# Side-chain swaps in a minibinder against Oikopleura dioica chitinase

The starting design is a 65-residue minibinder that lays two helices against a chitinase from Oikopleura dioica, or possibly one domain of it. Every structure and binding outcome here is computed rather than measured.

Target sequence: MKVLALCGTVALSQTTGEVFETTTVNPFPHDPVAMQFCESGCAGTDYEDPAGHCFDGFYPYPDECSKYIVCWDGGLFGDAFDCAGGLVWNQRYFICDWPYNLSEDHPCYSS

Starting binder sequence: SREERFLRMVIRLLYRQLRRVLEQGEEGGAPPEEVDEVIEEIKDEIEEMKERLEEYERYKRRRRR

Backbone model:
Amino acid sequence: MKVLALCGTVALSQTTGEVFETTTVNPFPHDPVAMQFCESGCAGTDYEDPAGHCFDGFYPYPDECSKYIVCWDGGLFGDAFDCAGGLVWNQRYFICDWPYNLSEDHPCYSS
Amino acid sequence: SREERFLRMVIRLLYRQLRRVLEQGEEGGAPPEEVDEVIEEIKDEIEEMKERLEEYERYKRRRRR
Repeated sequence: MKVLALCGTVALSQTTGEVFETTTVNPFPHDPVAMQFCESGCAGTDYEDPAGHCFDGFYPYPDECSKYIVCWDGGLFGDAFDCAGGLVWNQRYFICDWPYNLSEDHPCYSS
Repeated sequence: SREERFLRMVIRLLYRQLRRVLEQGEEGGAPPEEVDEVIEEIKDEIEEMKERLEEYERYKRRRRR
């Protein structure tokens, strides 16, 4: 993101009529696990982009069936989301789904 | 902007999830009370993301004036 960001603080010393405002509004606080995943967790897979990050998109949260990761801004940011209710992340279809809709060999499968 | 694209990407996913849950409820593949609860949670998340997107769009319009 930004060299720095402070909510409500604006450096107006730059130029007349222009404020290069660093945004302090982050729609979601970046999740440390998701950030690390987006940075290097797709290494060696088809999801790895040329810079070595995950392509922007949706991914499983490590070791938690009921969460997923959103990588964005070229894989520089990662945010975690919870699936609603008792749903689990189904990477095959990029959706939160019932556990019995996963393949039977998936670690999050449950009948 | 990149923040707007992020919010729109999440909103699209949430609508896909809502559609999936509605289909499962109609087909009888999931318990009805669970379906209703999931629907409401997803709707709440969609509204939250839309509110954040709208706030961001208002901020941008004020900066252009």

On the binder's first helix, Phe6, Met9, Val10 and Leu13 cover a largely aromatic surface that includes target Phe58, Tyr68, Trp72, Phe81 and Trp89. Arg2 and Arg20 form salt bridges with target Asp73 and Asp97, respectively. The end of that helix, the loop and the start of the second helix gather around target Trp98, and the second helix continues past target Ala84 and Gly85.

Each variant is built on the template, meaning the best design so far, and compared with it. Residues belong to the binder unless marked as the target's.

1. How does E45Q affect affinity for the target? It has no discernible effect on predicted affinity. Glu45, on the second helix, only grazes target Asp82, whereas the neutral Gln45 hydrogen-bonds to its backbone. Neither this bond nor a little extra packing elsewhere brings a clear benefit, so the starting design remains the template.

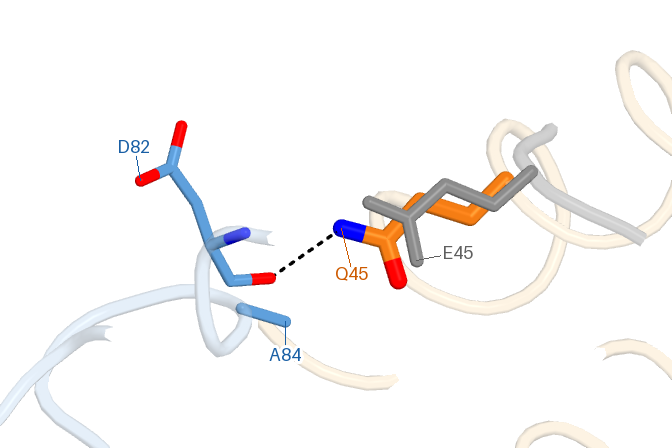
E45Q is shown near target Asp82 and Ala84, with the old side chain gray, the new one orange and target residues blue. These views use one predicted model apiece and draw its polar contacts as dashes; a bond that most other predictions lack is treated as absent in the text.

2. Is binding enhanced by the R16W+I42R variant? No, predicted binding is greatly diminished. In the template, Arg16 on the first helix hydrogen-bonds to the backbone of target Phe94, and Ile42 on the second sits at the edge of target Ala84. The variant cannot be placed reliably on the target, so there are no new contacts to explain the loss or assign it to either swap.

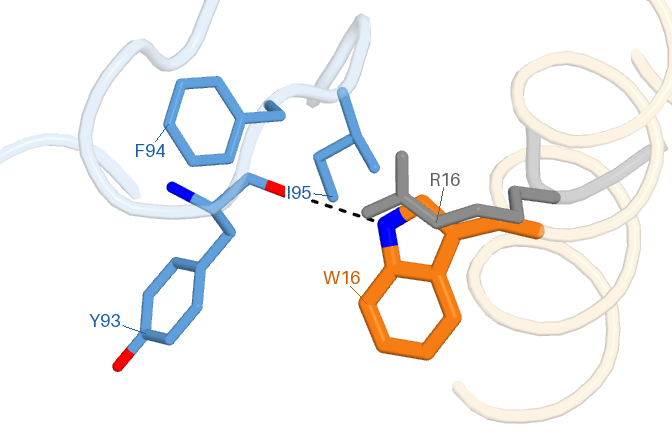
R16W is shown beside target Tyr93, Phe94 and Ile95.

3. Does R2G+R16N+E41Y improve complementarity at the interface? No, modelled binding is about unchanged. Gly2 gives up the salt bridge to target Asp73, and Asn16 loses the bond to target Phe94. Tyr41 keeps contact with target Ala84, adds target Cys83, and bonds to the backbone of target Asp82 instead of target Gly85. Either the gains offset the losses or these arginines contribute little. The template stays.

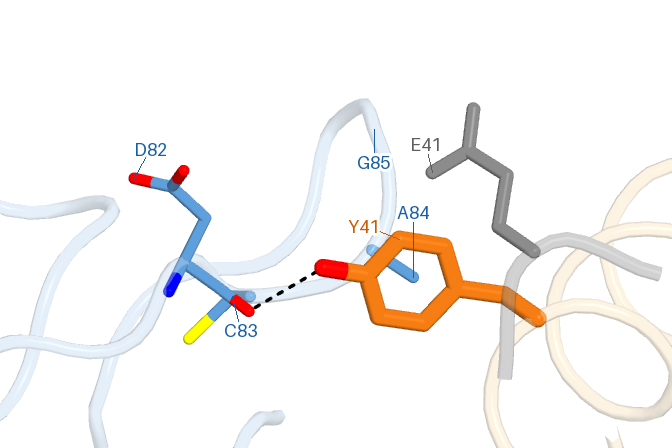
E41Y is shown with target Asp82, Cys83, Ala84 and Gly85.

4. Does E3Y leave the design binding better or worse than the template? Better, by prediction. Near the start of the first helix, Glu3 rests against target Trp72, while Tyr3 lies against target Pro27, and Phe6 loses contact with target Phe28. Aromatic rings often pack well on proline, and removing a negative charge near an acidic part of the target may also help. E3Y joins the template.

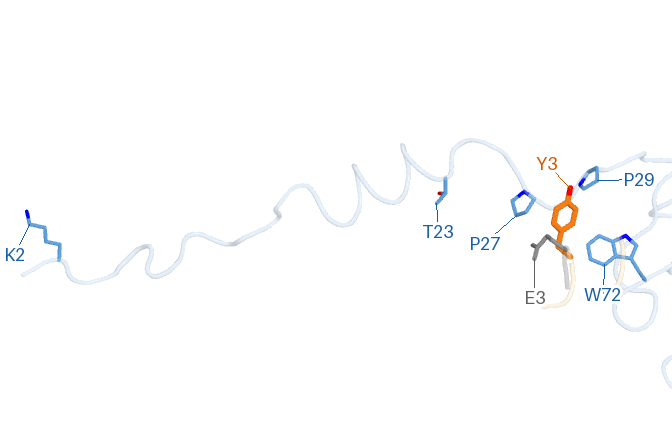
E3Y is shown among target residues including Pro27, Pro29 and Trp72.

5. Does Q17F make the binder stickier? No, it is predicted to be far less sticky. Gln17, on the first helix, hydrogen-bonds to the backbone of target Cys96. Phe17 touches target Tyr68, Trp89, Ile95 and Cys96 but cannot make that bond. Meanwhile, Leu13 parts from target Trp89, Gln24 from target Trp98 and Gly29 from target Tyr100. The site seems to suit glutamine's particular shape and polarity, and broader contact is no substitute.

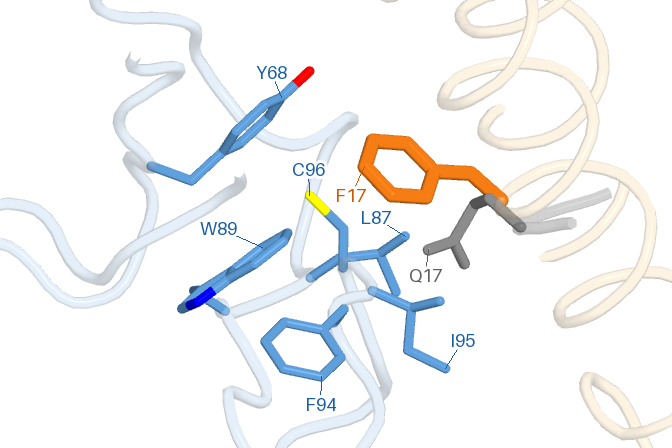
Q17F is shown with target residues including Tyr68, Trp89, Ile95 and Cys96.

6. What does F6R do to affinity? Predicted affinity decreases sharply. Phe6 nestles among target Val70, Trp72, Asp79 and Phe81. Arg6 stays against target Trp72 and forms a salt bridge with target Asp79, but lets go of target Val70 and Phe81. A charge pair apparently cannot repay the loss of a ring in this mostly hydrophobic site, and Phe6 is retained.

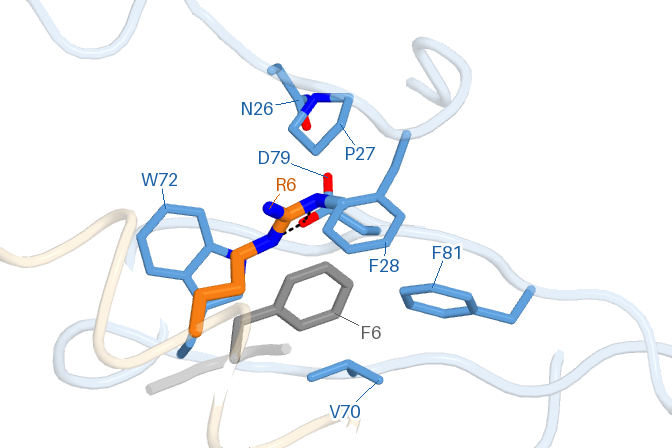
F6R is shown with target residues including Val70, Trp72, Asp79 and Phe81.

7. Is binding enhanced by Y3L+V10M+Y59E? No, it is diminished in the prediction. Leu3 keeps target Pro27 and adds target Trp72, while Met10 keeps target Val70 and Phe81 and adds target Tyr68. Position 59, late in the second helix, has no lasting contact before or after. Some packing appears elsewhere, but Val21 and Gln24 leave target Trp98, and Phe6 leaves target Asp79. Those losses may outweigh the gains, though no single swap can be blamed.

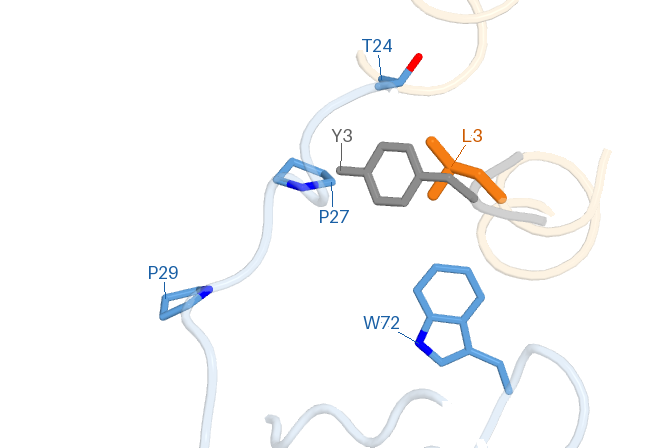
Y3L is shown beside target Thr24, Pro27, Pro29 and Trp72.

8. Is binding better or worse with V38E+Y59F? Much worse, as computed. Val38, on the second helix, touches target Leu87. Glu38 also reaches target Ala84 and bonds to the backbone of target Gly85, but Val35 loses target Trp98 and Phe6 loses target Asp79. Neither Tyr59 nor Phe59 engages the target steadily. The cost of putting a charge against nonpolar side chains is a plausible cause, although the swaps are not tested separately.

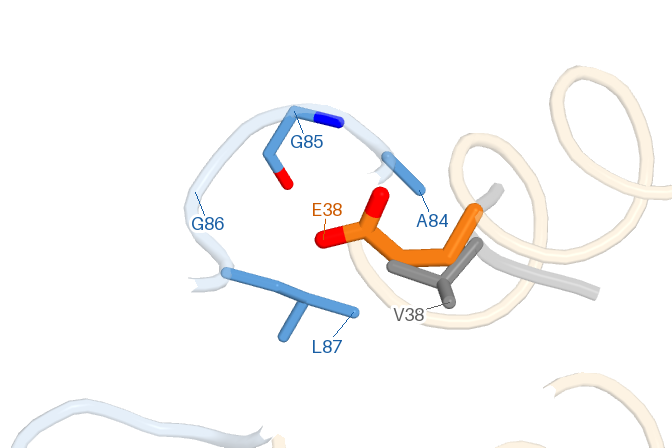
V38E is shown with target Ala84, Gly85, Gly86 and Leu87.

9. Does L13F+V38I improve the fit to the target? Yes, predicted binding improves. Phe13 keeps leucine's contacts with target Phe58, Tyr68 and Trp89 and adds target Ile95. Ile38 extends from target Leu87 to target Ala84 and Trp98. The binder shifts, and Val35 comes off target Trp98. Somewhat larger hydrophobic side chains probably fill these sites more fully, but the credit belongs to the pair. Both enter the template.

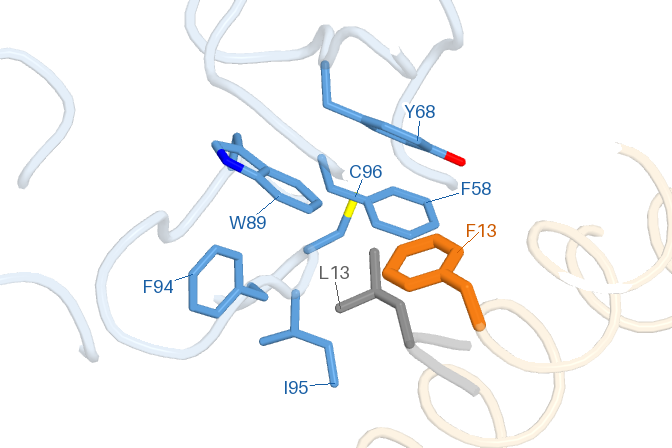
L13F is shown among target residues including Phe58, Tyr68, Trp89 and Ile95.

10. Does R20V+Q24A+I42M make the binder stickier? No, it is modelled as about equally sticky. Late in the first helix, Val20 still touches target Ile95 and Ala24 still touches target Trp98, but the salt bridge to target Asp97 and the hydrogen bond to target Asn101 disappear. Met42, like isoleucine, only brushes target Ala84. The binder repositions, and those polar links seem dispensable in this combination. The template is unchanged.

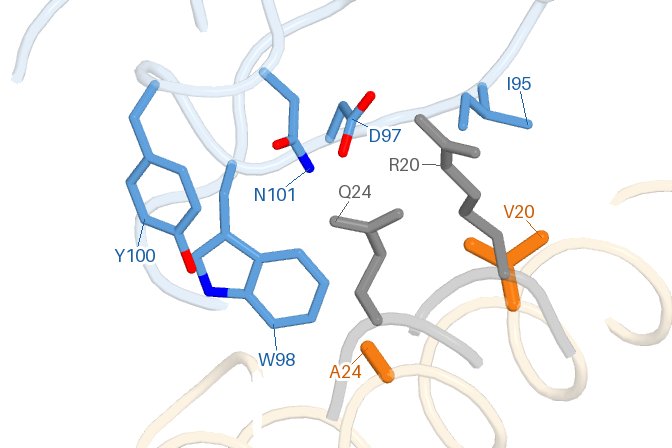
R20V+Q24A is shown with target Ile95, Asp97, Trp98, Tyr100 and Asn101.

11. What is the effect of Q17T on affinity? Computed affinity falls steeply. Thr17 preserves the hydrogen bond to the backbone of target Cys96 but loses glutamine's packing against target Ile95. The binder moves, making some new contacts while separating Gln24 from target Trp98 and Ile38 from target Ala84. The bond alone is evidently not enough, perhaps because a short, branched side chain can form it only from a poorer position.

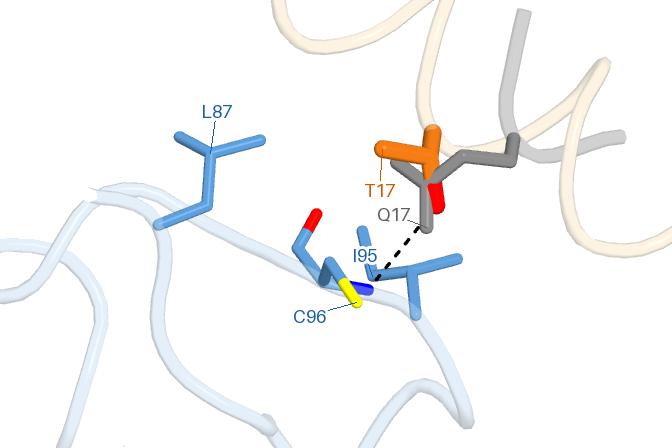
Q17T is shown beside target Leu87, Ile95 and Cys96.

12. Does the R2H+Y59F variant enhance binding? No, predicted binding is essentially unaltered. His2 replaces the salt bridge to target Asp73 with a hydrogen bond and adds contact with target Trp72. The binder settles differently, and Phe59 lacks the contact that Tyr59 makes with target Phe20 in this template. Both positions appear tolerant, which points toward V38E as the liability in variant 8. Neither swap is kept.

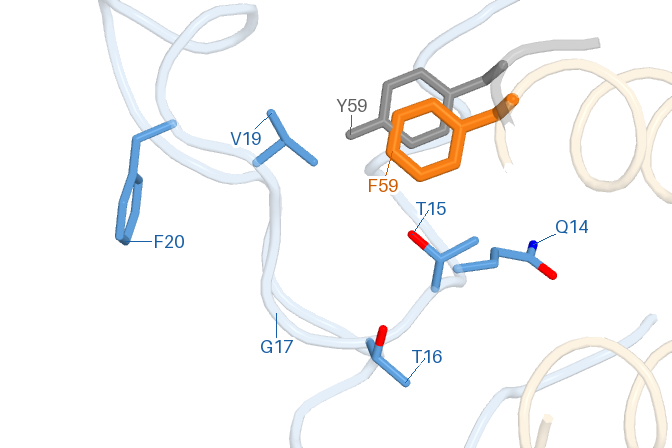
Y59F is shown near target residues including Val19 and Phe20.

13. Does R20Y+G28Q+A30V improve complementarity? Yes, modelled binding improves. Tyr20 stays against target Ile95 and exchanges the salt bridge with target Asp97 for packing and a hydrogen bond. At the end of the first helix, where Gly28 has no stable contact, Gln28 bonds to target Tyr100 and Asn101. In the loop, Val30 covers target Trp98 as alanine does. Val10 gains target Val70, while Gln24 loses its bond to target Asn101 and Ile38 leaves target Ala84. The added reach around the turn may explain the gain, though no swap is isolated. All three join the template.

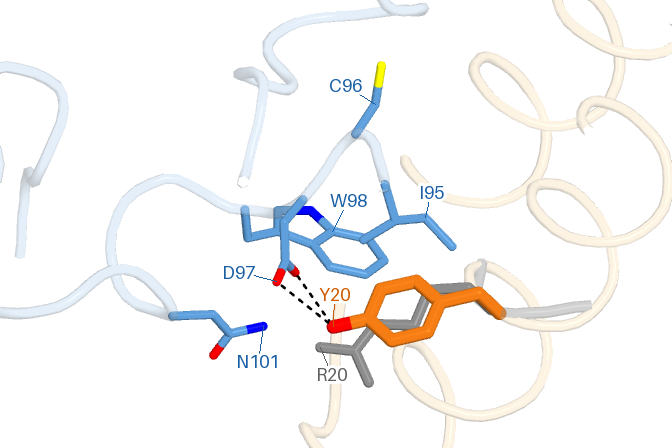
R20Y is shown with target Ile95, Cys96, Asp97, Trp98 and Asn101.

14. Does F13W+R16V+Q17M leave binding better or worse? Worse, according to the prediction. Trp13 keeps target Phe58 and takes over Arg16's bond to the backbone of target Phe94, but abandons target Tyr68, Trp89 and Ile95. Val16 hardly reaches target Ile95. With the binder displaced, Met17 meets target Tyr68 and Trp89 but lacks the bond to target Cys96. The loss fits the earlier preference for Gln17, though the other swaps may contribute.

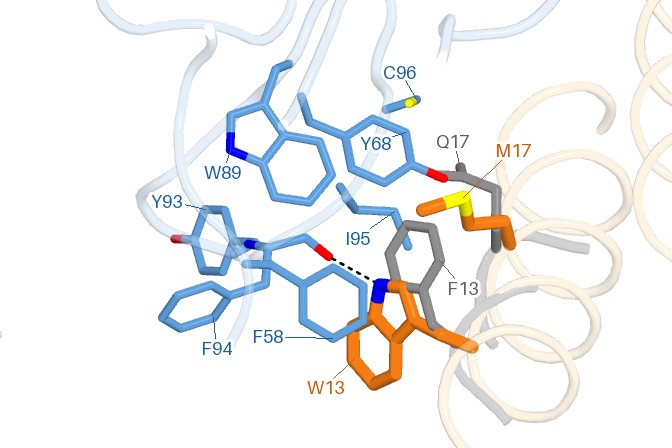
F13W+Q17M is shown among target residues including Phe58, Tyr68, Trp89, Phe94 and Cys96.

15. Is the binder stickier with E45Q+R52A+R58E? No, it is expected to be about equally sticky. Gln45 again turns a glancing contact into a hydrogen bond with the backbone of target Asp82. Farther along the second helix, positions 52 and 58 make no persistent contact in either form, while Met49 picks up target Leu6. This stretch seems to matter little, and the template stands.

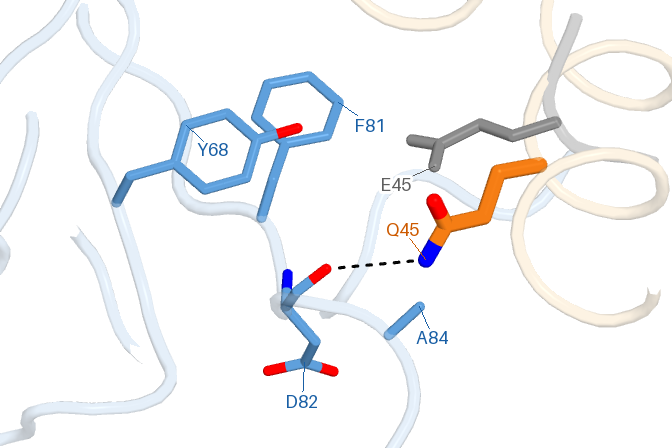
E45Q is shown with target Tyr68, Phe81, Asp82 and Ala84.

16. How does affinity respond to V21R+G25I+E34V? Predicted affinity decreases greatly. In the template, target Trp98 has Val21 packed against it, Gly25 just within reach and Glu34 hydrogen-bonded to it. Arg21 turns instead to target Leu87, Cys96 and Asp97, forming a salt bridge with the last, and neither Ile25 nor Val34 holds on to the target. Tyr20 loses its bond to target Asp97, and Phe13 and Arg16 leave target Ile95. Dismantling the enclosure of target Trp98 is a likely cause, even though Gln24 gains a bond to that residue.

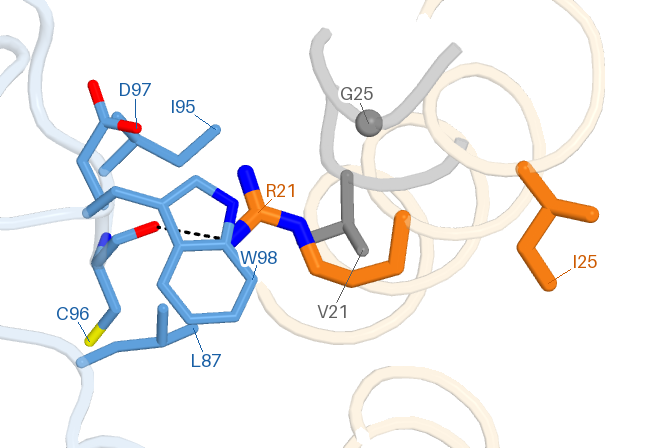
V21R+G25I is shown with target Leu87, Ile95, Cys96, Asp97 and Trp98.

The best design overall is variant 13, which carries E3Y+L13F+R20Y+G28Q+A30V+V38I. It is predicted to bind far better than the starting design, and its interface is modelled with confidence.

Final binder sequence: SRYERFLRMVIRFLYRQLRYVLEQGEEQGVPPEEVDEIIEEIKDEIEEMKERLEEYERYKRRRRR

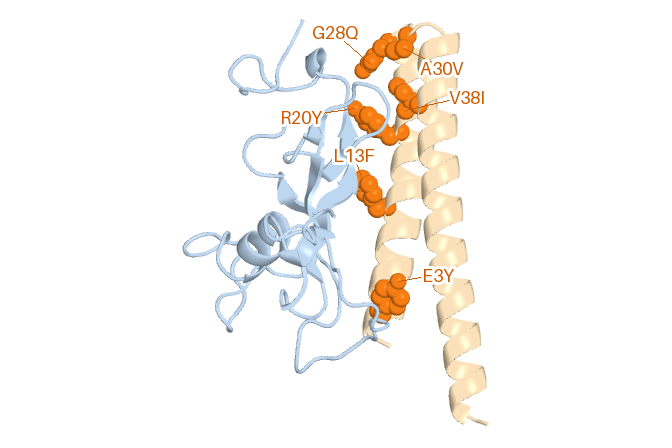
The final complex is shown with the target pale blue, the binder pale orange and side chains that differ from the start as orange spheres.

The predictions favor a first helix with a hydrophobic face against the target's aromatic strands. Phe6 sits among target Val70, Trp72 and Phe81, and Phe13 among target Phe58, Tyr68, Trp89 and Ile95, with Met9 and Val10 between them. Tyrosine is preferred to glutamate at position 3, and lies against target Phe28 and Trp72 in the final model. Position 17 favors glutamine, which both packs against target Ile95 and bonds to the backbone of target Cys96.

Around target Trp98, the favored arrangement is nonpolar packing from Val21, Val30 and Ile38, with a hydrogen bond from Glu34. Nearby, Tyr20 bonds to target Asp97, and Gln28 to target Tyr100 and Asn101. Support for these choices, as for Phe13, comes from combined swaps. Positions 2, 45, 52 and 58 appear more forgiving.

The predictions argue against arginine at position 6, against replacing Gln17 and, less directly, against charge at positions 21 and 38. Above all, they favor preserving the packing on this target's hydrophobic side chains over trading it for an extra salt bridge or hydrogen bond.